A tyrosine, one of an adjacent pair on a helix, stands out among the aromatic and charged side chains at this site on a YlbF family regulator from Eubacterium. The binder is a 126-residue nanobody, numbered sequentially rather than by an antibody scheme. All structures and binding effects here are inferred by computation, not observed.

Target sequence: MSDTPMELARDIVNLIMESESYQRYKSALEQIISTPEQLEKLKEVISLQNEFGKKRLRGEDDFFLERHVSQNYYKLLLDEDMRDFFKYRKELADTFVSVYNTIADESFVKTLGITLS

Starting nanobody: QVQLVESGGGLVQAGGSLRLSCAVSGRTFSLLVVGWFRQAPGKEREFVATITPGGSFTLYADSVKGRFTISRDTAKNMVFLQMNSLKIEDTALYYCAVGRFLFGGGQIPPDGVDYWGQGTQVTVSS

The predicted pose of the binder on its target:
Amino acid sequence: MSDTPMELARDIVNLIMESESYQRYKSALEQIISTPEQLEKLKEVISLQNEFGKKRLRGEDDFFLERHVSQNYYKLLLDEDMRDFFKYRKELADTFVSVYNTIADESFVKTLGITLS
Amino acid sequence: QVQLVESGGGLVQAGGSLRLSCAVSGRTFSLLVVGWFRQAPGKEREFVATITPGGSFTLYADSVKGRFTISRDTAKNMVFLQMNSLKIEDTALYYCAVGRFLFGGGQIPPDGVDYWGQGTQVTVSS
């Protein structure tokens, strides 16, 4: 049995990966990967952001981690390549959010139509 | 969806003080990085200050460091900018701005603002 919604979701991912926003993100990442010192700093910040994000979603406070993540994040932004990377990462994330909102809005409209009619 | 309402602007003499407020709506306040920006006539919008969701980290533009203090009150969903020792060059339209503190998401300032307020005018006279 084929999962039609999941097949369509894969098609959406493939289209996003062909987009200009993904290509800019990929190119910015490749610039950082070519410099091992920058790559190591980036990995550390992303790991700390993930750890803190998981805690915030669980409703946990960790002000020590919050300060640490923020200090390291803003130190990275002194580098233009790092500013570009985070800029394009956000633009790509915004694309994903836009797709999700479109799906949700259309699903809600169809559900209301069926229920009300 | 996040809504921002600034208040507290006005006319003040040089050397005086003002306190700006930003009311942030929604359940996501605890996830938001909040910042203040300003724009003087004929100039680009510039960063003033930012504060993290938990309030444990703040960053200030060099031009305001030591004179301005950003703070937040989680119980009231409010962010404040206390402005002391005001100078004529601080005259500007002041904007509250937010970004989400998520995996690789918008962190402001200076990277990516998700939502802007409408602004509140601060005028410093001699």

Each mutant is made from the incumbent, the best design so far, and compared with it. Residues belong to the nanobody unless identified as the target's.

Is a mutant with Leu31→Thr in CDR1 and Pro53→Asn and Phe57→Trp in CDR2 expected to gain or lose affinity? The starting nanobody has no reliable placement on the target, so the old residues have no assignable partners.

It is expected to lose affinity. The mutant cannot be placed reliably either, leaving no contacts to explain the decline.

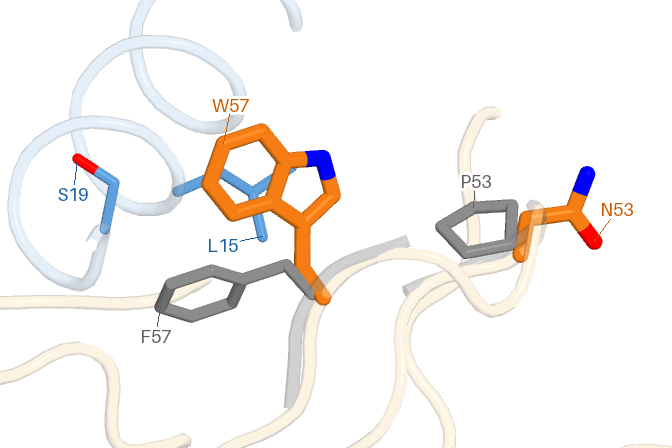
Phe57→Trp and Pro53→Asn are overlaid near target Leu15 and Ser19, with old side chains gray, new ones orange and target residues blue. Throughout, dashed lines are the polar contacts of just the one model drawn; the discussion ignores those that don't recur across predictions.

What is the net effect on binding of Phe103→Ser and Asp114→Glu, at CDR3 positions with no established contacts?

A net loss is predicted. The mutant gives up an aromatic ring and lengthens an acidic side chain, but its docking is too uncertain to show which matters.

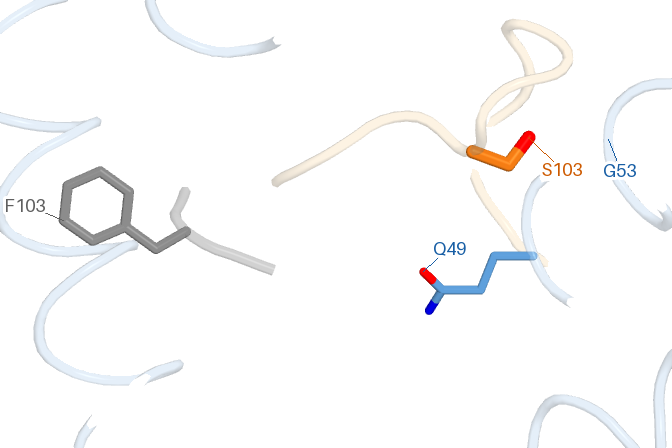
Phe103→Ser is overlaid near target Gln49 and Gly53.

If Ser30→Pro in CDR1 and Gly106→Leu in CDR3 were made, would binding suffer? Neither old residue has a known partner.

Yes, binding is expected to suffer. Both substitutions restrict the shapes a backbone can adopt, though without a settled complex that is only a possible cause.

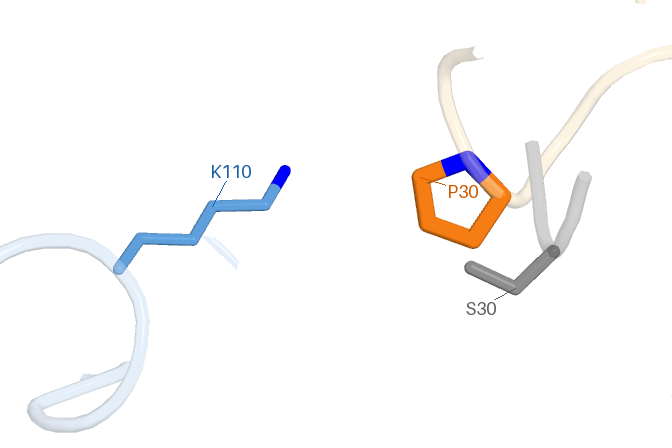
Ser30→Pro is overlaid near target Lys110.

How would you describe the impact of Thr50→Met and Ser56→Leu in CDR2, with Asp111→Thr in CDR3? These polar residues also have no defined contacts.

Negative, by prediction. The more hydrophobic loops still find no convincing fit, and the structure offers no explanation.

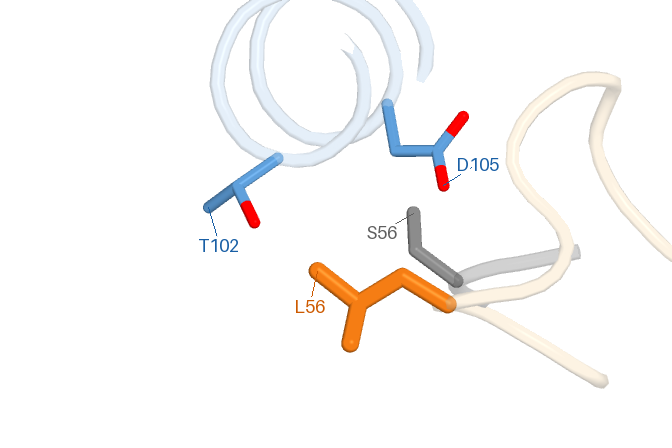
Ser56→Leu is overlaid near target Thr102 and Asp105.

Would you class Gly55→Ser in CDR2 with Ile108→Thr in CDR3 as affinity-enhancing, affinity-reducing or neutral? What the old residues touch is again unknown.

It is modelled as affinity-reducing. The binding mode stays unresolved, as does the reason, and the starting nanobody remains the incumbent.

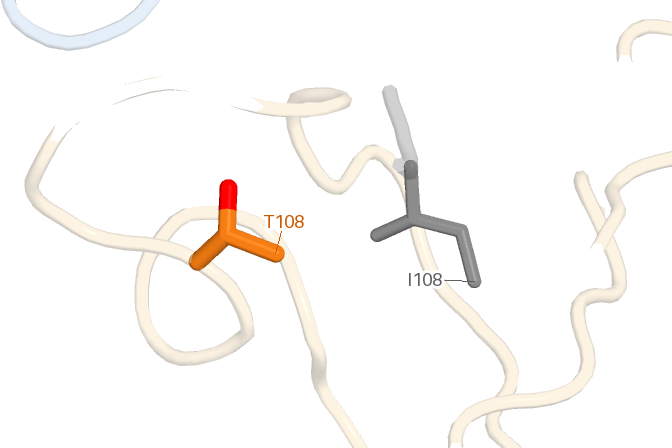
Ile108→Thr is overlaid with no target residue close enough to draw.

Is a mutant with Ser56→His in CDR2 and Gly99→Asp and Asp114→Asn in CDR3 an improvement or a regression? None of the old residues has an identifiable partner.

It is a large improvement in predicted binding, and a well-defined complex emerges. His56 hydrogen-bonds to target Asp61 and rests against target Asp61, Phe63 and Glu66, with backbone hydrogen bonds to target Glu66 and Arg67. Asp99 forms a salt bridge with target Lys90, and Asn114 hydrogen-bonds to target Asp94.

Histidine plausibly suits its patch by offering both a ring and a hydrogen-bond donor, while the amide at 114 may avoid repulsion from the target's aspartate. No single substitution can take the credit, and all three pass into the new incumbent.

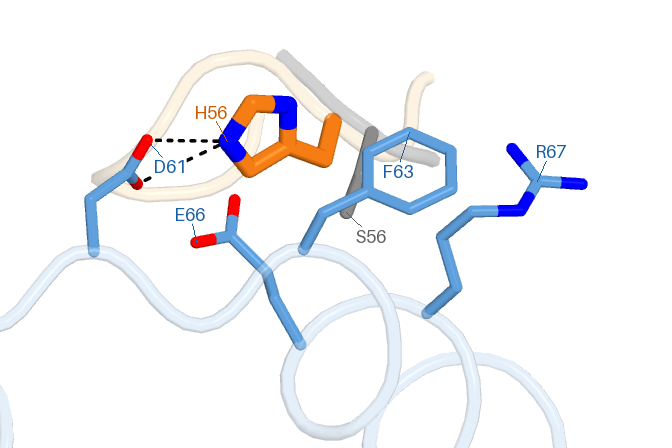
Ser56→His is shown with target Asp61, Phe63, Glu66 and Arg67.

Are Arg100→Lys and Pro109→Ser, both in CDR3, predicted to raise or lower affinity? Arg100 only grazes target Asp94, and Pro109 makes no lasting contact.

They are predicted to raise it. Lys100 brushes target Asp94 and Val97, and Ser109 has no steady partner, so their own contacts explain little. However, the nanobody's Ile108 now lies against target Tyr74, perhaps because removing the neighbouring proline lets the loop settle differently. Both substitutions are carried forward.

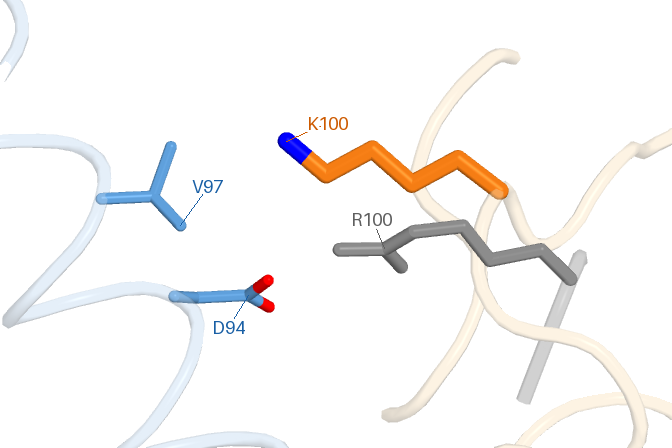
Arg100→Lys is overlaid near target Asp94 and Val97.

What is the net effect of Gly54→Lys in CDR2 with Phe101→Ala and Asp111→Tyr in CDR3? Gly54 has a backbone hydrogen bond to target Glu66, Phe101 lies across target Lys90, Ala93 and Asp94, and Asp111 forms a salt bridge with target Lys87.

A large net loss in binding is computed, and the nanobody no longer docks reliably. Removing the ring, breaking the charge pair or crowding the glycine's position could each contribute. The incumbent stays.

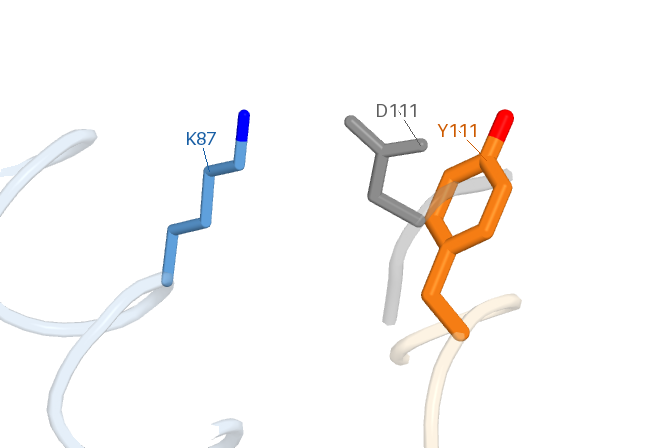
Asp111→Tyr is overlaid near target Lys87.

If Pro53→Val and Gly54→Arg were made in CDR2, would binding suffer? Pro53 sits against target Phe52, while Gly54 bonds through the backbone to target Glu66.

Yes, predicted binding suffers greatly. Yet Val53 still meets target Phe52, and Arg54 keeps the backbone bond while leaning on target Asp61 and Glu66. The contacts do not explain the loss. One possibility is that proline and glycine favor a loop shape that their replacements hold only with strain.

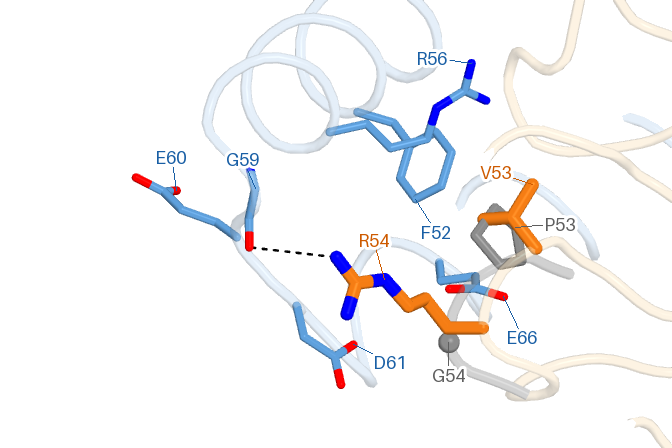
Gly54→Arg and Pro53→Val are shown with target Phe52, Arg56, Asp61 and Glu66.

How would you describe the impact on binding of Phe57→Asp in CDR2 and Gly105→Arg in CDR3? Phe57 covers target Ser70, Gln71 and Tyr74, and Gly105 makes a backbone hydrogen bond to target Tyr73.

The expected impact is strongly negative, with no dependable placement left. Aspartate is probably a poor substitute for a ring lying along a helix, and arginine may be unwelcome near the target's lysines. Their effects cannot be separated.

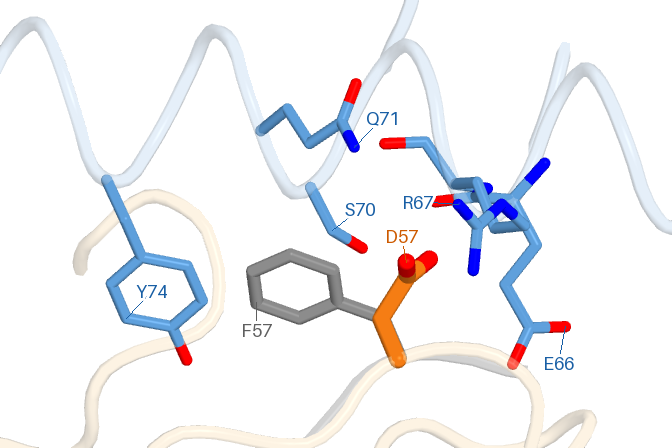
Phe57→Asp is overlaid near target Glu66, Arg67, Ser70, Gln71 and Tyr74.

Is His56→Glu in CDR2 with Gly104→Leu in CDR3 affinity-enhancing, affinity-reducing or neutral? His56 engages target Asp61, Phe63 and Glu66, whereas Gly104 only skims target Tyr73, Phe86 and Lys90.

It is modelled as sharply affinity-reducing, and the complex becomes uncertain. Glutamate would put a negative charge beside the target's acidic side chains, making repulsion a reasonable inference. Leucine may also crowd the space around position 104.

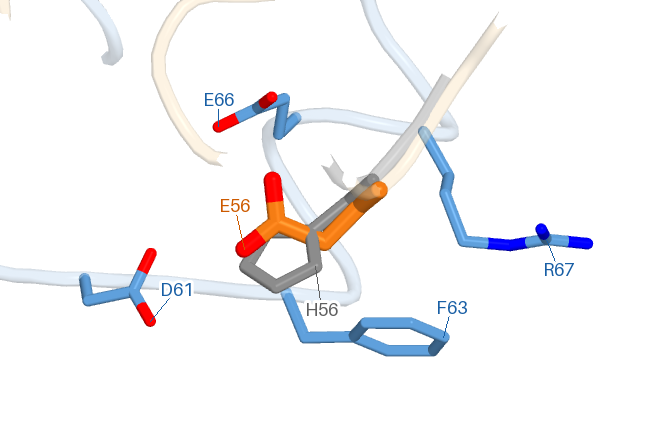
His56→Glu is overlaid near target Asp61, Phe63, Glu66 and Arg67.

Is the CDR3 mutant with Lys100→Arg and Gly105→Tyr an improvement or a regression over the incumbent? Lys100 lightly touches target Asp94 and Val97, and Gly105 has its backbone bond to target Tyr73.

It is an improvement in computed binding. Tyr105 preserves that bond and lays its side chain against target Lys87 and Lys90. The restored Arg100 forms a salt bridge with target Asp94 and presses on target Val97.

There are apparent costs: Arg100 sits near the like charge of target Lys90, and the nanobody's Asp111 loses its salt bridge with target Lys87. The new charge pair and a ring against the lysines' hydrocarbon stems may together outweigh them. Both substitutions enter the incumbent.

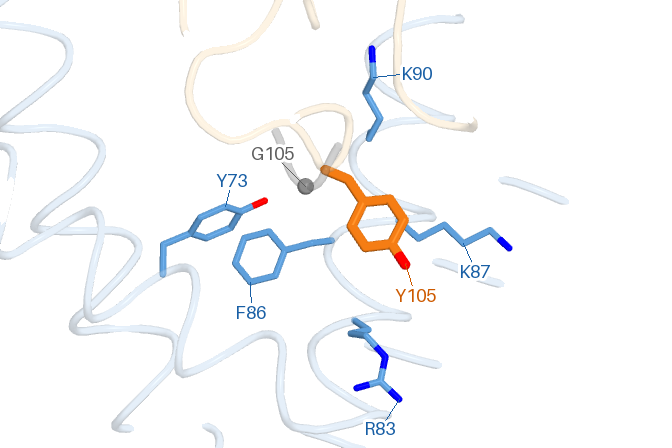
Gly105→Tyr is shown with target Tyr73, Arg83, Phe86, Lys87 and Lys90.

Is a mutant with Val33→Ile in CDR1, Leu59→Gly in CDR2 and Phe103→Lys in CDR3 expected to gain or lose affinity? Val33 grazes target Tyr74 and Leu59 rests on it. Phe103 nestles among target Gln49, Phe52, Val69 and Tyr73, with a backbone hydrogen bond to that last residue.

It is expected to lose a great deal, and no clear docking survives. Lysine would bring a charge into a largely nonpolar patch, and glycine would strip cover from target Tyr74. Either seems more disruptive than the conservative change at 33, though none is tested alone.

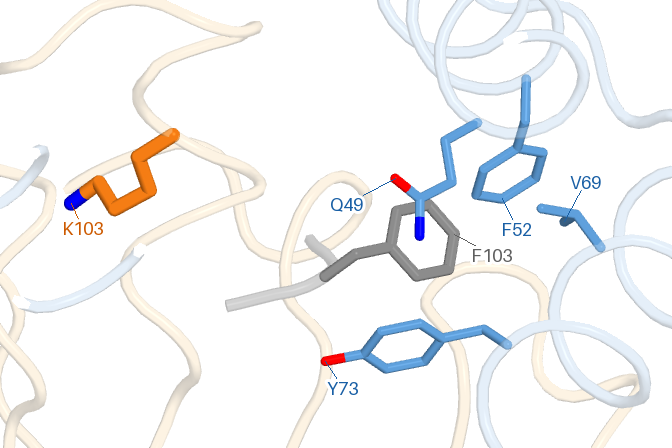
Phe103→Lys is overlaid near target Gln49, Phe52, Val69 and Tyr73.

What is the net effect of Asp99→Gly and Arg100→Gly in CDR3? Asp99 pairs with target Lys90, while Arg100 pairs with target Asp94 and contacts target Val97.

A net loss in binding is expected. Neither glycine holds a contact. The nanobody's Phe101 also leaves target Ala93 and Val97, and its Phe103 leaves target Gln49, although its Asp111 regains the salt bridge with target Lys87. The charged residues may therefore help position the loop as well as attract the target.

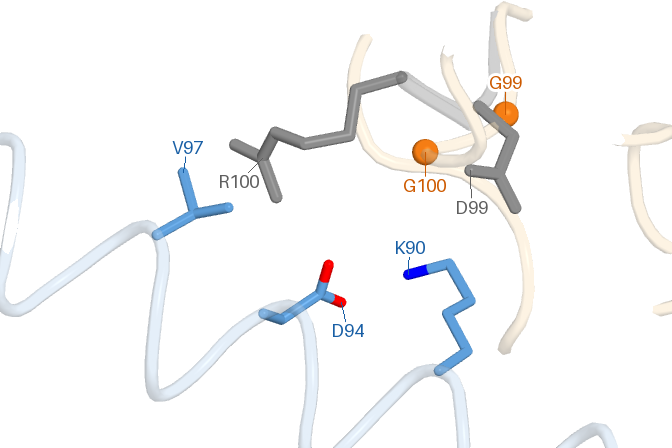
Arg100→Gly and Asp99→Gly are shown with target Lys90, Asp94 and Val97.

Would binding suffer with Ser30→Ile in CDR1 and Thr50→Leu and Pro53→Arg in CDR2? Ser30 has a backbone hydrogen bond to target Arg56, Thr50 just reaches target Tyr74, and Pro53 lies against target Phe52.

Yes, it is predicted to suffer badly. Leu50 makes fuller contact with target Tyr74, but Ile30 has no stable partner and Arg53 merely brushes target Glu66. The nanobody's Gly55 loses its backbone bond to target Glu66, and its His56 parts from target Asp61. This again suggests that the proline helps shape CDR2, although the other substitutions may share the blame.

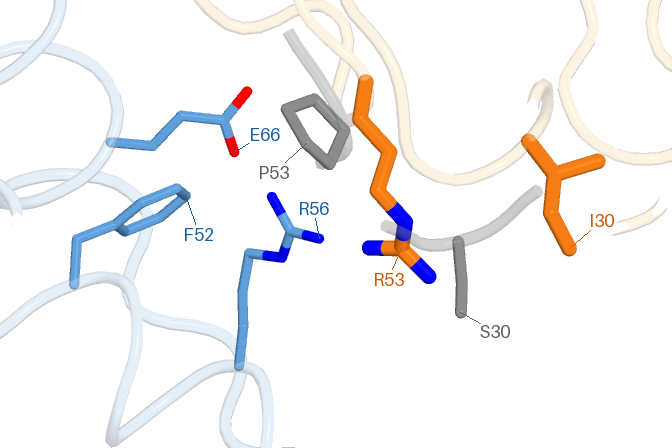
Pro53→Arg and Ser30→Ile are shown with target Phe52, Arg56 and Glu66.

How would you describe the impact on binding of Thr50→Pro and Phe57→Val in CDR2, with Phe101→Thr in CDR3? Thr50 skims target Tyr74, Phe57 covers target Ser70, Gln71 and Tyr74, and Phe101 spans target Lys90, Ala93 and Val97.

Very negative, as modelled. The mutant cannot be placed with confidence, and the incumbent stays. The smaller side chains probably cannot cover the same helical surfaces as the rings, and proline may distort the backbone at the base of CDR2.

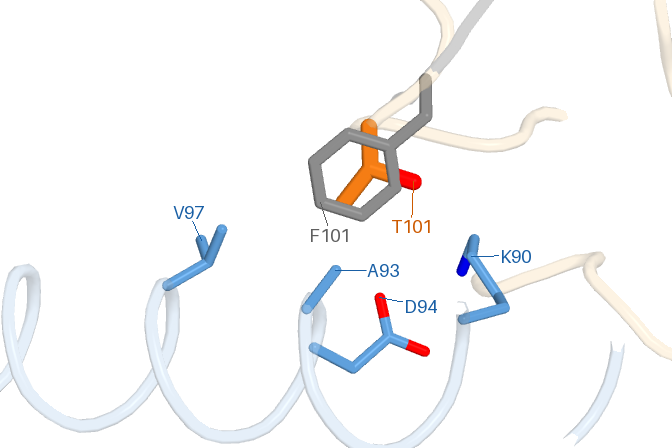
Phe101→Thr is shown with target Lys90, Ala93, Asp94 and Val97.

Which design comes out best overall?

It is the incumbent carrying Ser56→His, Gly99→Asp, Gly105→Tyr, Pro109→Ser and Asp114→Asn, with position 100 back at its original arginine. It is predicted to bind far better than the start, through a confidently modelled interface.

Its sequence: QVQLVESGGGLVQAGGSLRLSCAVSGRTFSLLVVGWFRQAPGKEREFVATITPGGHFTLYADSVKGRFTISRDTAKNMVFLQMNSLKIEDTALYYCAVDRFLFGYGQISPDGVNYWGQGTQVTVSS

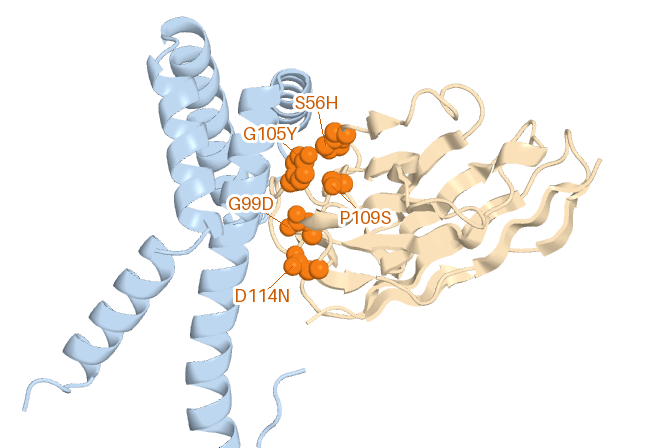
The whole complex shows the target in pale blue and the nanobody in pale orange, with side chains that differ from the start as orange spheres.

What does this target want from a binder?

In CDR2, the predictions favor Pro53 and Gly54 in a loop that hydrogen-bonds through its backbone to target Glu66, with a polar ring, His56, beside target Asp61 and Phe63. They also favor broad aromatic and hydrophobic cover: Phe57, Leu59 and Ile108 around target Tyr74, Phe103 against target Phe52 and Tyr73, and Phe101 over target Ala93 and Val97. In CDR3, the preferred design matches Asp99 to target Lys90, offers Arg100 and neutral Asn114 to target Asp94, and rests Tyr105 on target Lys87 and Lys90.

Because the substitutions come in groups, each preference is an inference. With that caution, the predictions argue against an acid at 56, long basic side chains at 54, replacing Pro53, stripping 99 and 100 to glycine, and trading the rings at 57, 101 and 103 for small or charged side chains.